User: The target is a DUF4649 domain-containing protein from Enterococcus.

Target sequence: MLEIHYLKNGSKEIATVESPERFLASQYLEVPPFEDHYPVEEVFLDGKRITLRDRTISGLFNYLNTK

Starting nanobody: QVQLVESGGGLVQAGGSLRLSCAASGNISNTISMGWYRQTPGSQRELVATIENAFSGSAGNTNYVDSVKGRFTISGDNAKNTVYLQMSSLKPEDTAVYYCNLERYLSGYGISIMYWGQGTQVTVSS

Backbone model:
Amino acid sequence: MLEIHYLKNGSKEIATVESPERFLASQYLEVPPFEDHYPVEEVFLDGKRITLRDRTISGLFNYLNTK
Amino acid sequence: QVQLVESGGGLVQAGGSLRLSCAASGNISNTISMGWYRQTPGSQRELVATIENAFSGSAGNTNYVDSVKGRFTISGDNAKNTVYLQMSSLKPEDTAVYYCNLERYLSGYGISIMYWGQGTQVTVSS
Repeated sequence: MLEIHYLKNGSKEIATVESPERFLASQYLEVPPFEDHYPVEEVFLDGKRITLRDRTISGLFNYLNTK
Repeated sequence: QVQLVESGGGLVQAGGSLRLSCAASGNISNTISMGWYRQTPGSQRELVATIENAFSGSAGNTNYVDSVKGRFTISGDNAKNTVYLQMSSLKPEDTAVYYCNLERYLSGYGISIMYWGQGTQVTVSS
């Protein structure tokens, strides 16, 4: 269970995604649910905090895509 | 777009009552739950109460943090897309900014998103 705390136009939203694979797949859609530039405040994978070097949706994508 | 507008906060003496309202508008299809959280400076937001299927035709399950059980009641009004928090027997430790939230399922993506209101201040004086 992936939990993503991000900002959309300055407003905080929290997305819950079933898995990292589901998140990666969603970003390949013609209209992804998240824009690459959205700032990411926190991410948890199965309750464990992930530290991102690049705190954006694209930074999260790259982090998960290299595992 | 989901918009949440809270109202009903204010200053009240200990032992008093307040009713908070949260009106939801925009695309609220597939709403899983609505709820109330509260936050004091320097702390994380704390769950206060939730109501599942807030806008469905059937009564949804409610959940409360232990510290407010028996004092606070969450309820929904389907016709107005509004959720209420009735607060009674208020204590100084209930002082916080109260935020409404709404969780909705985005079926096309298979994800859920929580949206937040701007918050309403509740201050309970001794």

Advisor: All structures and effects on binding here are computed estimates, untested by experiment.

User: Numbering each chain sequentially, what does G to F at position 110 in the binder's CDR3 loop do?

Advisor: It ranks better than the start and becomes the running best. Glycine has no steady contact with the target, whereas F110 rests against R22 on a target helix. The ring probably supplies a surface that the long arginine side chain can lie along.

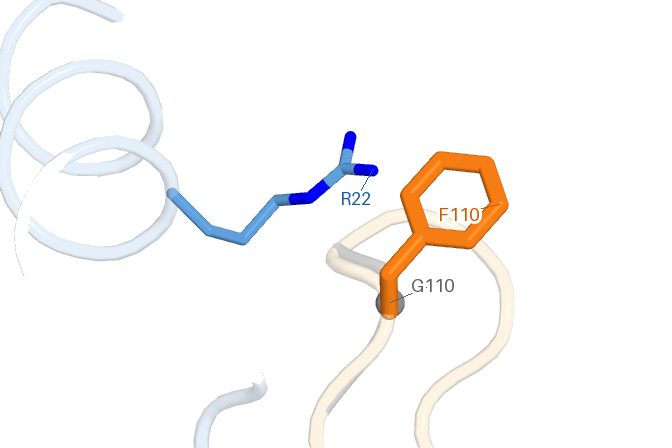
G to F at position 110 beside target R22, with the old side chain gray, the new one orange and target residues blue. Here and below, any dashes link polar atoms that lie close in one sampled model; the text follows the consensus of the predictions, so the two can differ.

User: And Y to V at position 115, further along CDR3?

Advisor: This edit is computed to be unfavorable, so Y115 stays. Both side chains touch E13 on a target strand. The smaller valine may cover less of it, though the contacts alone don't explain the difference.

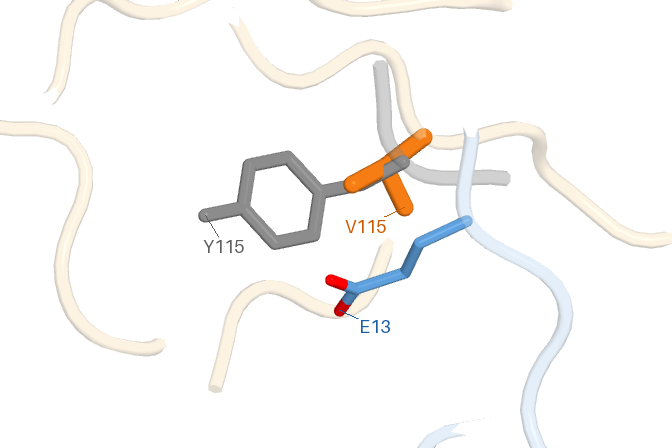
Y to V at position 115, with target E13.

User: What about Y to S at position 109?

Advisor: It ranks far worse and is dropped. Y109 lies against the target's L29, P32 and P33 and hydrogen-bonds to the backbone of V31. With serine, the model cannot place the binder reliably. A small polar side chain is probably a poor match for this nonpolar stretch of loop.

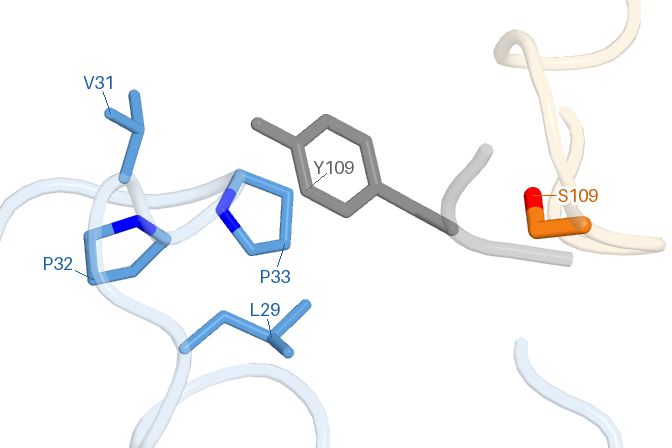
Y to S at position 109, overlaid on the earlier pose, with target L29, V31, P32 and P33.

User: How does Y to L at position 109 fare?

Advisor: Leucine is predicted to boost binding and joins F110 in the running best. Of tyrosine's partners it keeps only the target's L29, and the binder's I111 and I113 lose touch with P33 and A15, respectively. However, F110 now contacts the target's E18 and forms a backbone hydrogen bond with it. Leucine may preserve a hydrophobic anchor while letting its neighbor settle more closely.

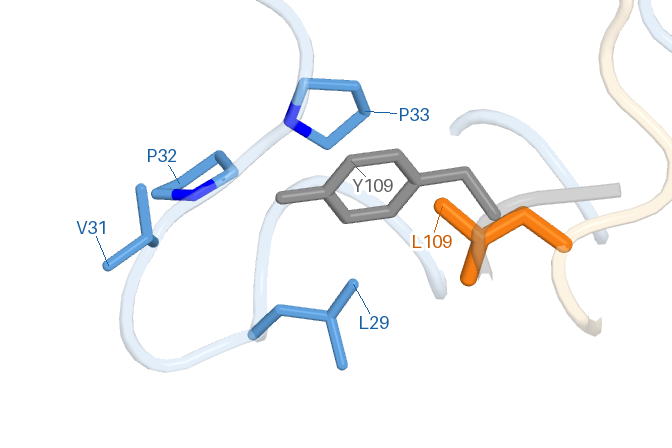
Y to L at position 109, with target L29, V31, P32 and P33.

User: The next step pairs S to E at position 112 with I to V at position 113. What happens?

Advisor: The pair ranks far worse, and neither edit is kept. Position 112 retains its backbone hydrogen bond to the target's T16, while 113 trades target E13 for A15. The binder's L109 reaches P33, but F110 loses its hydrogen bond to E18. That loss may matter, though this step cannot separate the two edits.

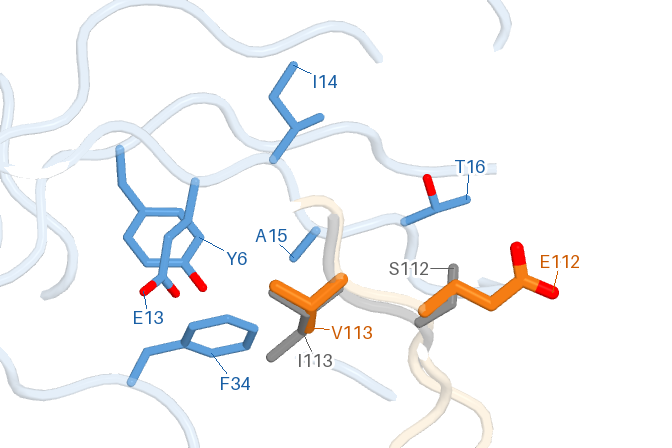
S to E at position 112 and I to V at position 113, with target E13, A15 and T16.

User: What does F to I at position 110 do?

Advisor: It is predicted to diminish binding sharply, so F110 remains. Isoleucine still touches the target's E18 and R22, but the backbone hydrogen bond to E18 disappears. A branched side chain may fit here less well than a flat ring.

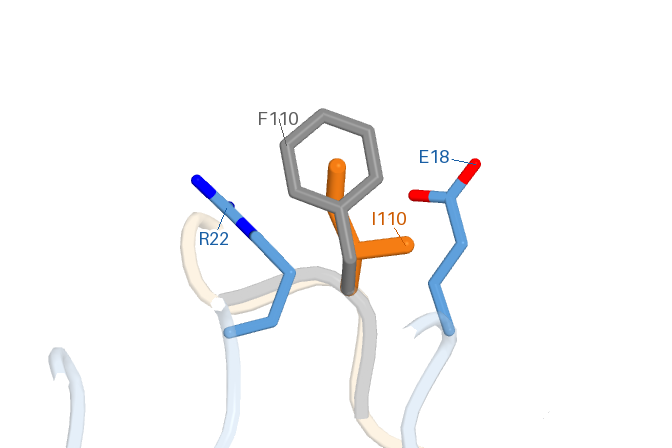
F to I at position 110, with target E18 and R22.

User: What about I to M at position 111 together with M to E at position 114?

Advisor: Together they are computed to be favorable, and both enter the running best. I111 touches the target's V17 and F34, and M111 adds P33, which the binder's L109 now reaches too. E114 keeps the backbone hydrogen bond to target I14 and also nestles against that residue. Flexible methionine plausibly fills the hydrophobic patch better, but either edit could account for the gain.

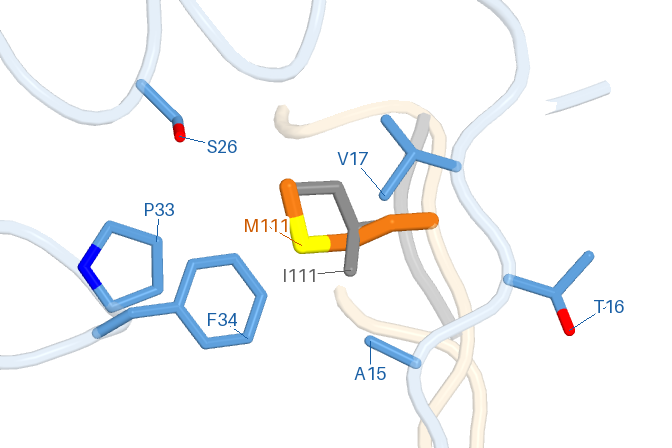
I to M at position 111, with target V17, P33 and F34.

User: And S to E at position 112 on its own?

Advisor: That ranks far worse, and serine stays. S112 pairs with the target's T16 through a backbone hydrogen bond, while the glutamate variant has no dependable modeled position. Glutamate can make the same backbone bond, so its size or charge is the likelier problem. It may also have contributed to the earlier drop alongside V113.

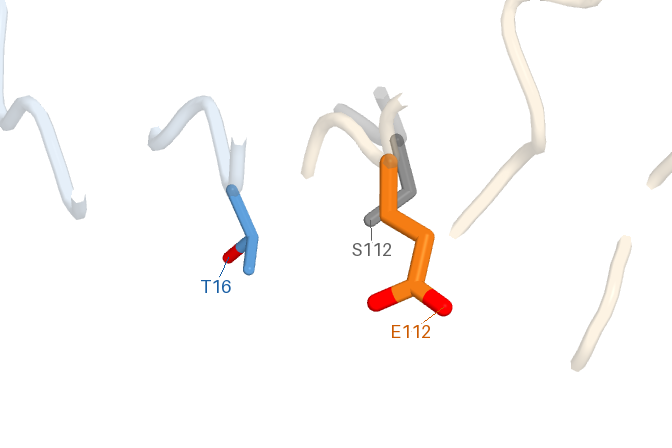
S to E at position 112, overlaid on the earlier pose, with target T16.

User: How do M to W at position 111 and Y to R at position 115 fare?

Advisor: This step is computed to be strongly unfavorable and is discarded. M111 sits against the target's V17, P33 and F34, and Y115 against E13, but after the edits the binder's placement is uncertain. Tryptophan could crowd the patch, or losing the tyrosine ring could hurt; neither explanation is isolated.

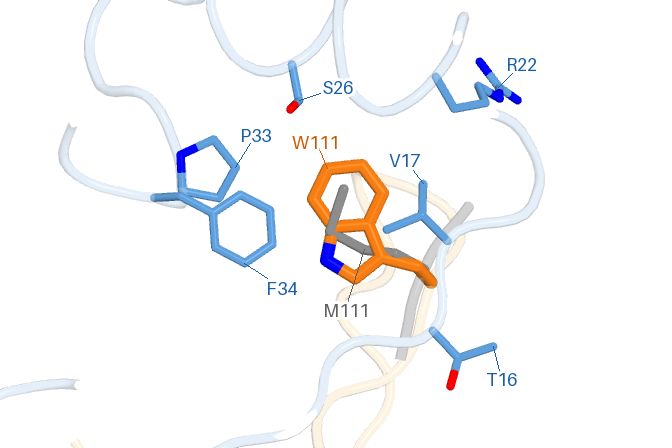
M to W at position 111, with target V17, P33 and F34.

User: What about S to T at position 112 with I to L at position 113?

Advisor: The pair ranks worse, leaving the running best unchanged. T112 preserves the backbone hydrogen bond to the target's T16, while L113 leaves target E13 for A15 and F34. These hydrophobic contacts look suitable for leucine, so the contacts give no clear reason for the decline, and either edit may be responsible.

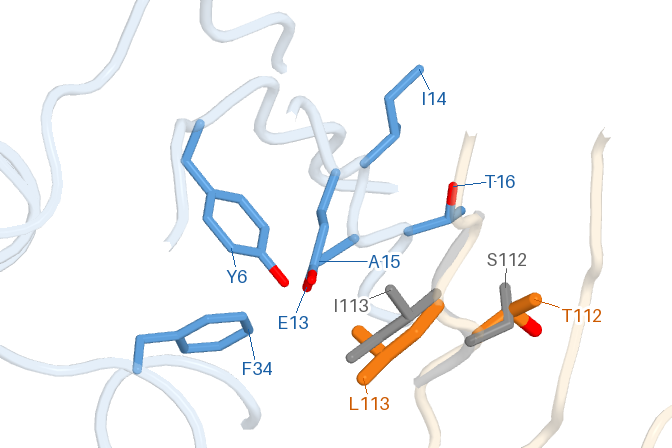
S to T at position 112 and I to L at position 113, with target E13, A15, T16 and F34.

User: And F to N at position 110?

Advisor: Asparagine is predicted to diminish binding greatly and is not kept. Where phenylalanine lies firmly against the target's E18 and R22, N110 only grazes them and T16. The backbone hydrogen bond to E18 goes, and the binder's E114 no longer rests against I14. Although E18 and R22 are charged, they seem to favor a broad surface over a small polar group.

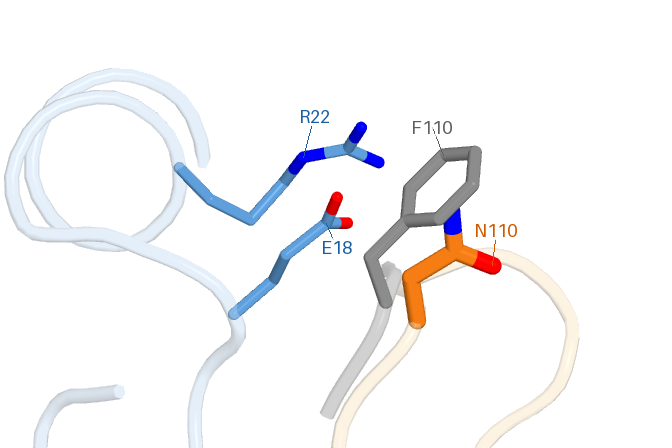
F to N at position 110, with target E18 and R22.

User: What happens with M to V at position 111 plus I to W at position 113?

Advisor: They rank far worse, and both are dropped. M111 contacts the target's V17, P33 and F34, and I113 contacts E13, but the variant yields no trustworthy arrangement to compare. Valine may be too short for the patch, or tryptophan too bulky beside the target strand.

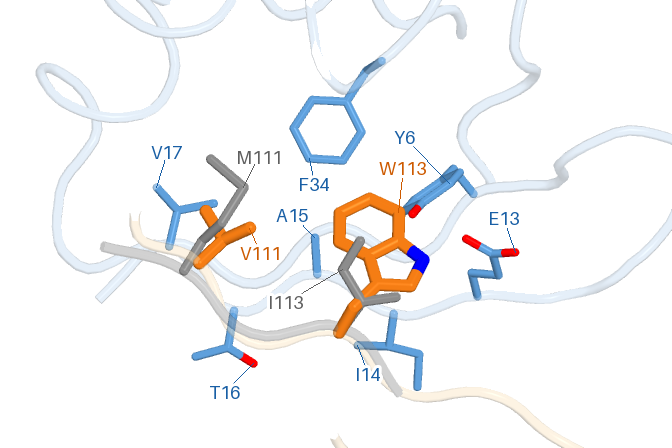
M to V at position 111 and I to W at position 113, overlaid on the earlier pose, with target E13, V17 and F34.

User: How about F to M at position 110 and S to M at position 112?

Advisor: The combination is computed to be highly unfavorable and is set aside. M110 keeps the target's R22 but loses E18, hydrogen bond included. M112 still bonds to the T16 backbone, and the binder's I113 gains A15. Losing the ring fits the earlier pattern, though enlarging 112 could also contribute.

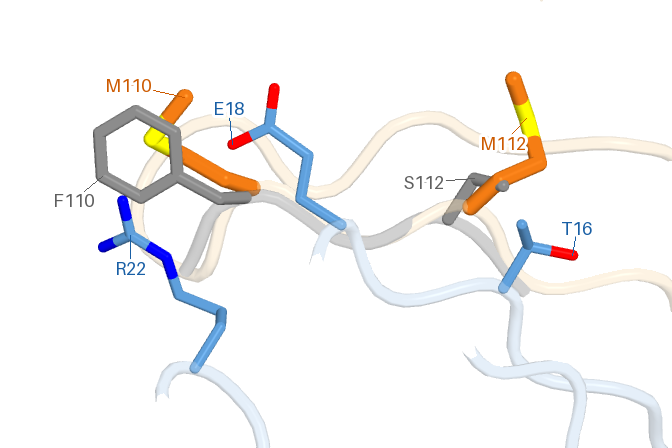
F to M at position 110 and S to M at position 112, with target T16, E18 and R22.

User: And F to L at position 110 with S to L at position 112?

Advisor: This pair ranks far worse, so the running best holds. L110 touches the target's R22 but gives up both the contact and the hydrogen bond with E18. L112 maintains the backbone bond to T16, and the binder's I113 shifts from E13 to A15. Again, the cost cannot be divided between the edits.

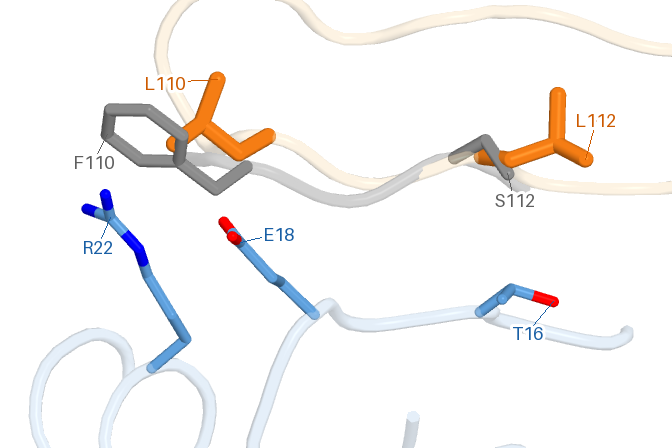
F to L at position 110 and S to L at position 112, with target T16, E18 and R22.

User: What does F to W at position 110 do?

Advisor: It ranks about the same, and F110 is retained. Tryptophan reproduces phenylalanine's contacts with the target's E18 and R22, including the backbone hydrogen bond to E18. This suggests that an aromatic face is what counts, with no evident benefit from a larger one.

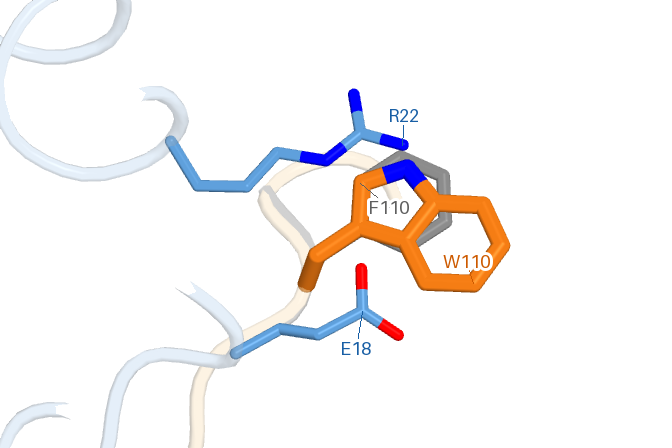
F to W at position 110, with target E18 and R22.

User: What about L to M at position 109 and E to G at position 114?

Advisor: Predicted binding diminishes steeply, and neither edit carries forward. M109 touches the target's L29 and P33 just as leucine does. G114 keeps the backbone hydrogen bond to I14 but has no side chain to lay against it, while the binder's I113 gains A15 and F34. Glycine may loosen the strand pairing, although methionine's share is unknown.

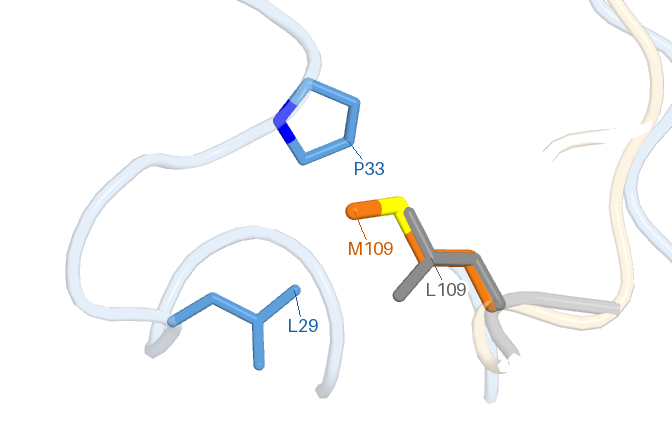
L to M at position 109, with target L29 and P33.

User: And F to L at position 110 alone?

Advisor: It ranks far worse and is discarded. Leucine holds on to the target's R22 but loses E18 and its backbone hydrogen bond. This edit is therefore costly even without L112, supporting the inference that hydrophobicity alone cannot replace the ring.

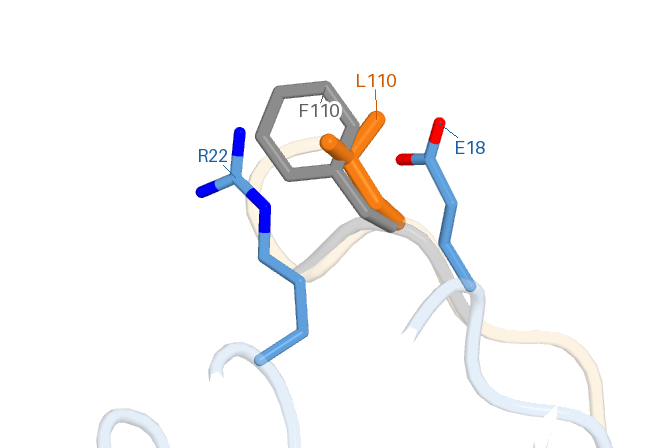
F to L at position 110, with target E18 and R22.

User: How does Y to K at position 115 fare?

Advisor: Lysine is computed to be unfavorable, so tyrosine stays. K115 still touches the target's E13, adding a salt bridge to it and a hydrogen bond to S11. The binder's I113 gains A15 and F34, but E114 stops resting against I14. Surface salt bridges compete with water and may not repay the loss of a ring, which valine also lacks.

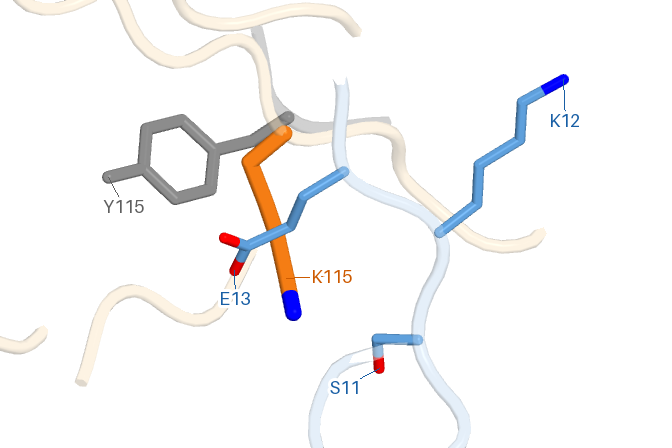
Y to K at position 115, with target S11, K12 and E13.

User: Which design is best overall?

Advisor: It is the one carrying Y to L at position 109, G to F at position 110, I to M at position 111 and M to E at position 114. It ranks far better than the start, and its interface is modeled with confidence.

Final sequence: QVQLVESGGGLVQAGGSLRLSCAASGNISNTISMGWYRQTPGSQRELVATIENAFSGSAGNTNYVDSVKGRFTISGDNAKNTVYLQMSSLKPEDTAVYYCNLERYLSGLFMSIEYWGQGTQVTVSS

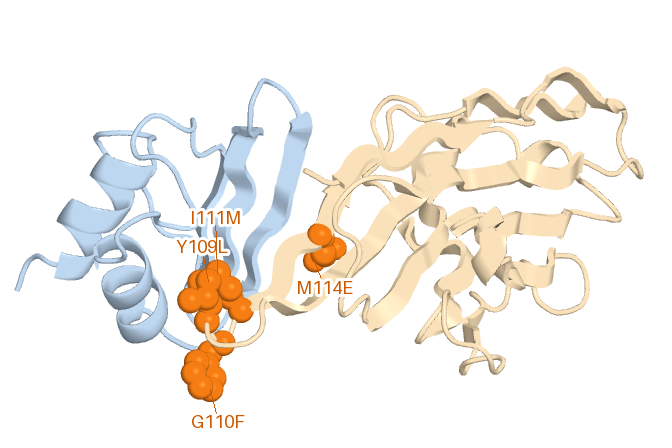
The whole final complex, with the target pale blue, the binder pale orange and side chains that differ from the start as orange spheres.

User: What does this target want from a binder?

Advisor: The predictions favor a CDR3 that runs along the target's strand edge, with backbone hydrogen bonds from binder positions 110, 112 and 114 to target E18, T16 and I14. Outside that loop, the binder's Q1 hydrogen-bonds to target K8.

For side chains, they favor leucine at 109 against L29 and P33, and an aromatic ring, F or W, at 110 against E18 and R22. Methionine at 111 covers V17, P33 and F34, and glutamate at 114 rests on I14, though their benefit is seen only jointly. Small serine at 112 is best kept, as are isoleucine at 113 and tyrosine at 115 beside E13, although 113 is never edited alone.

The predictions argue against serine at 109, nonaromatic replacements at 110, glutamate at 112, and valine or lysine at 115. Larger residues at 112, tryptophan at 111 or 113, and glycine at 114 also warrant caution, although apart from E112 they are tested only in pairs.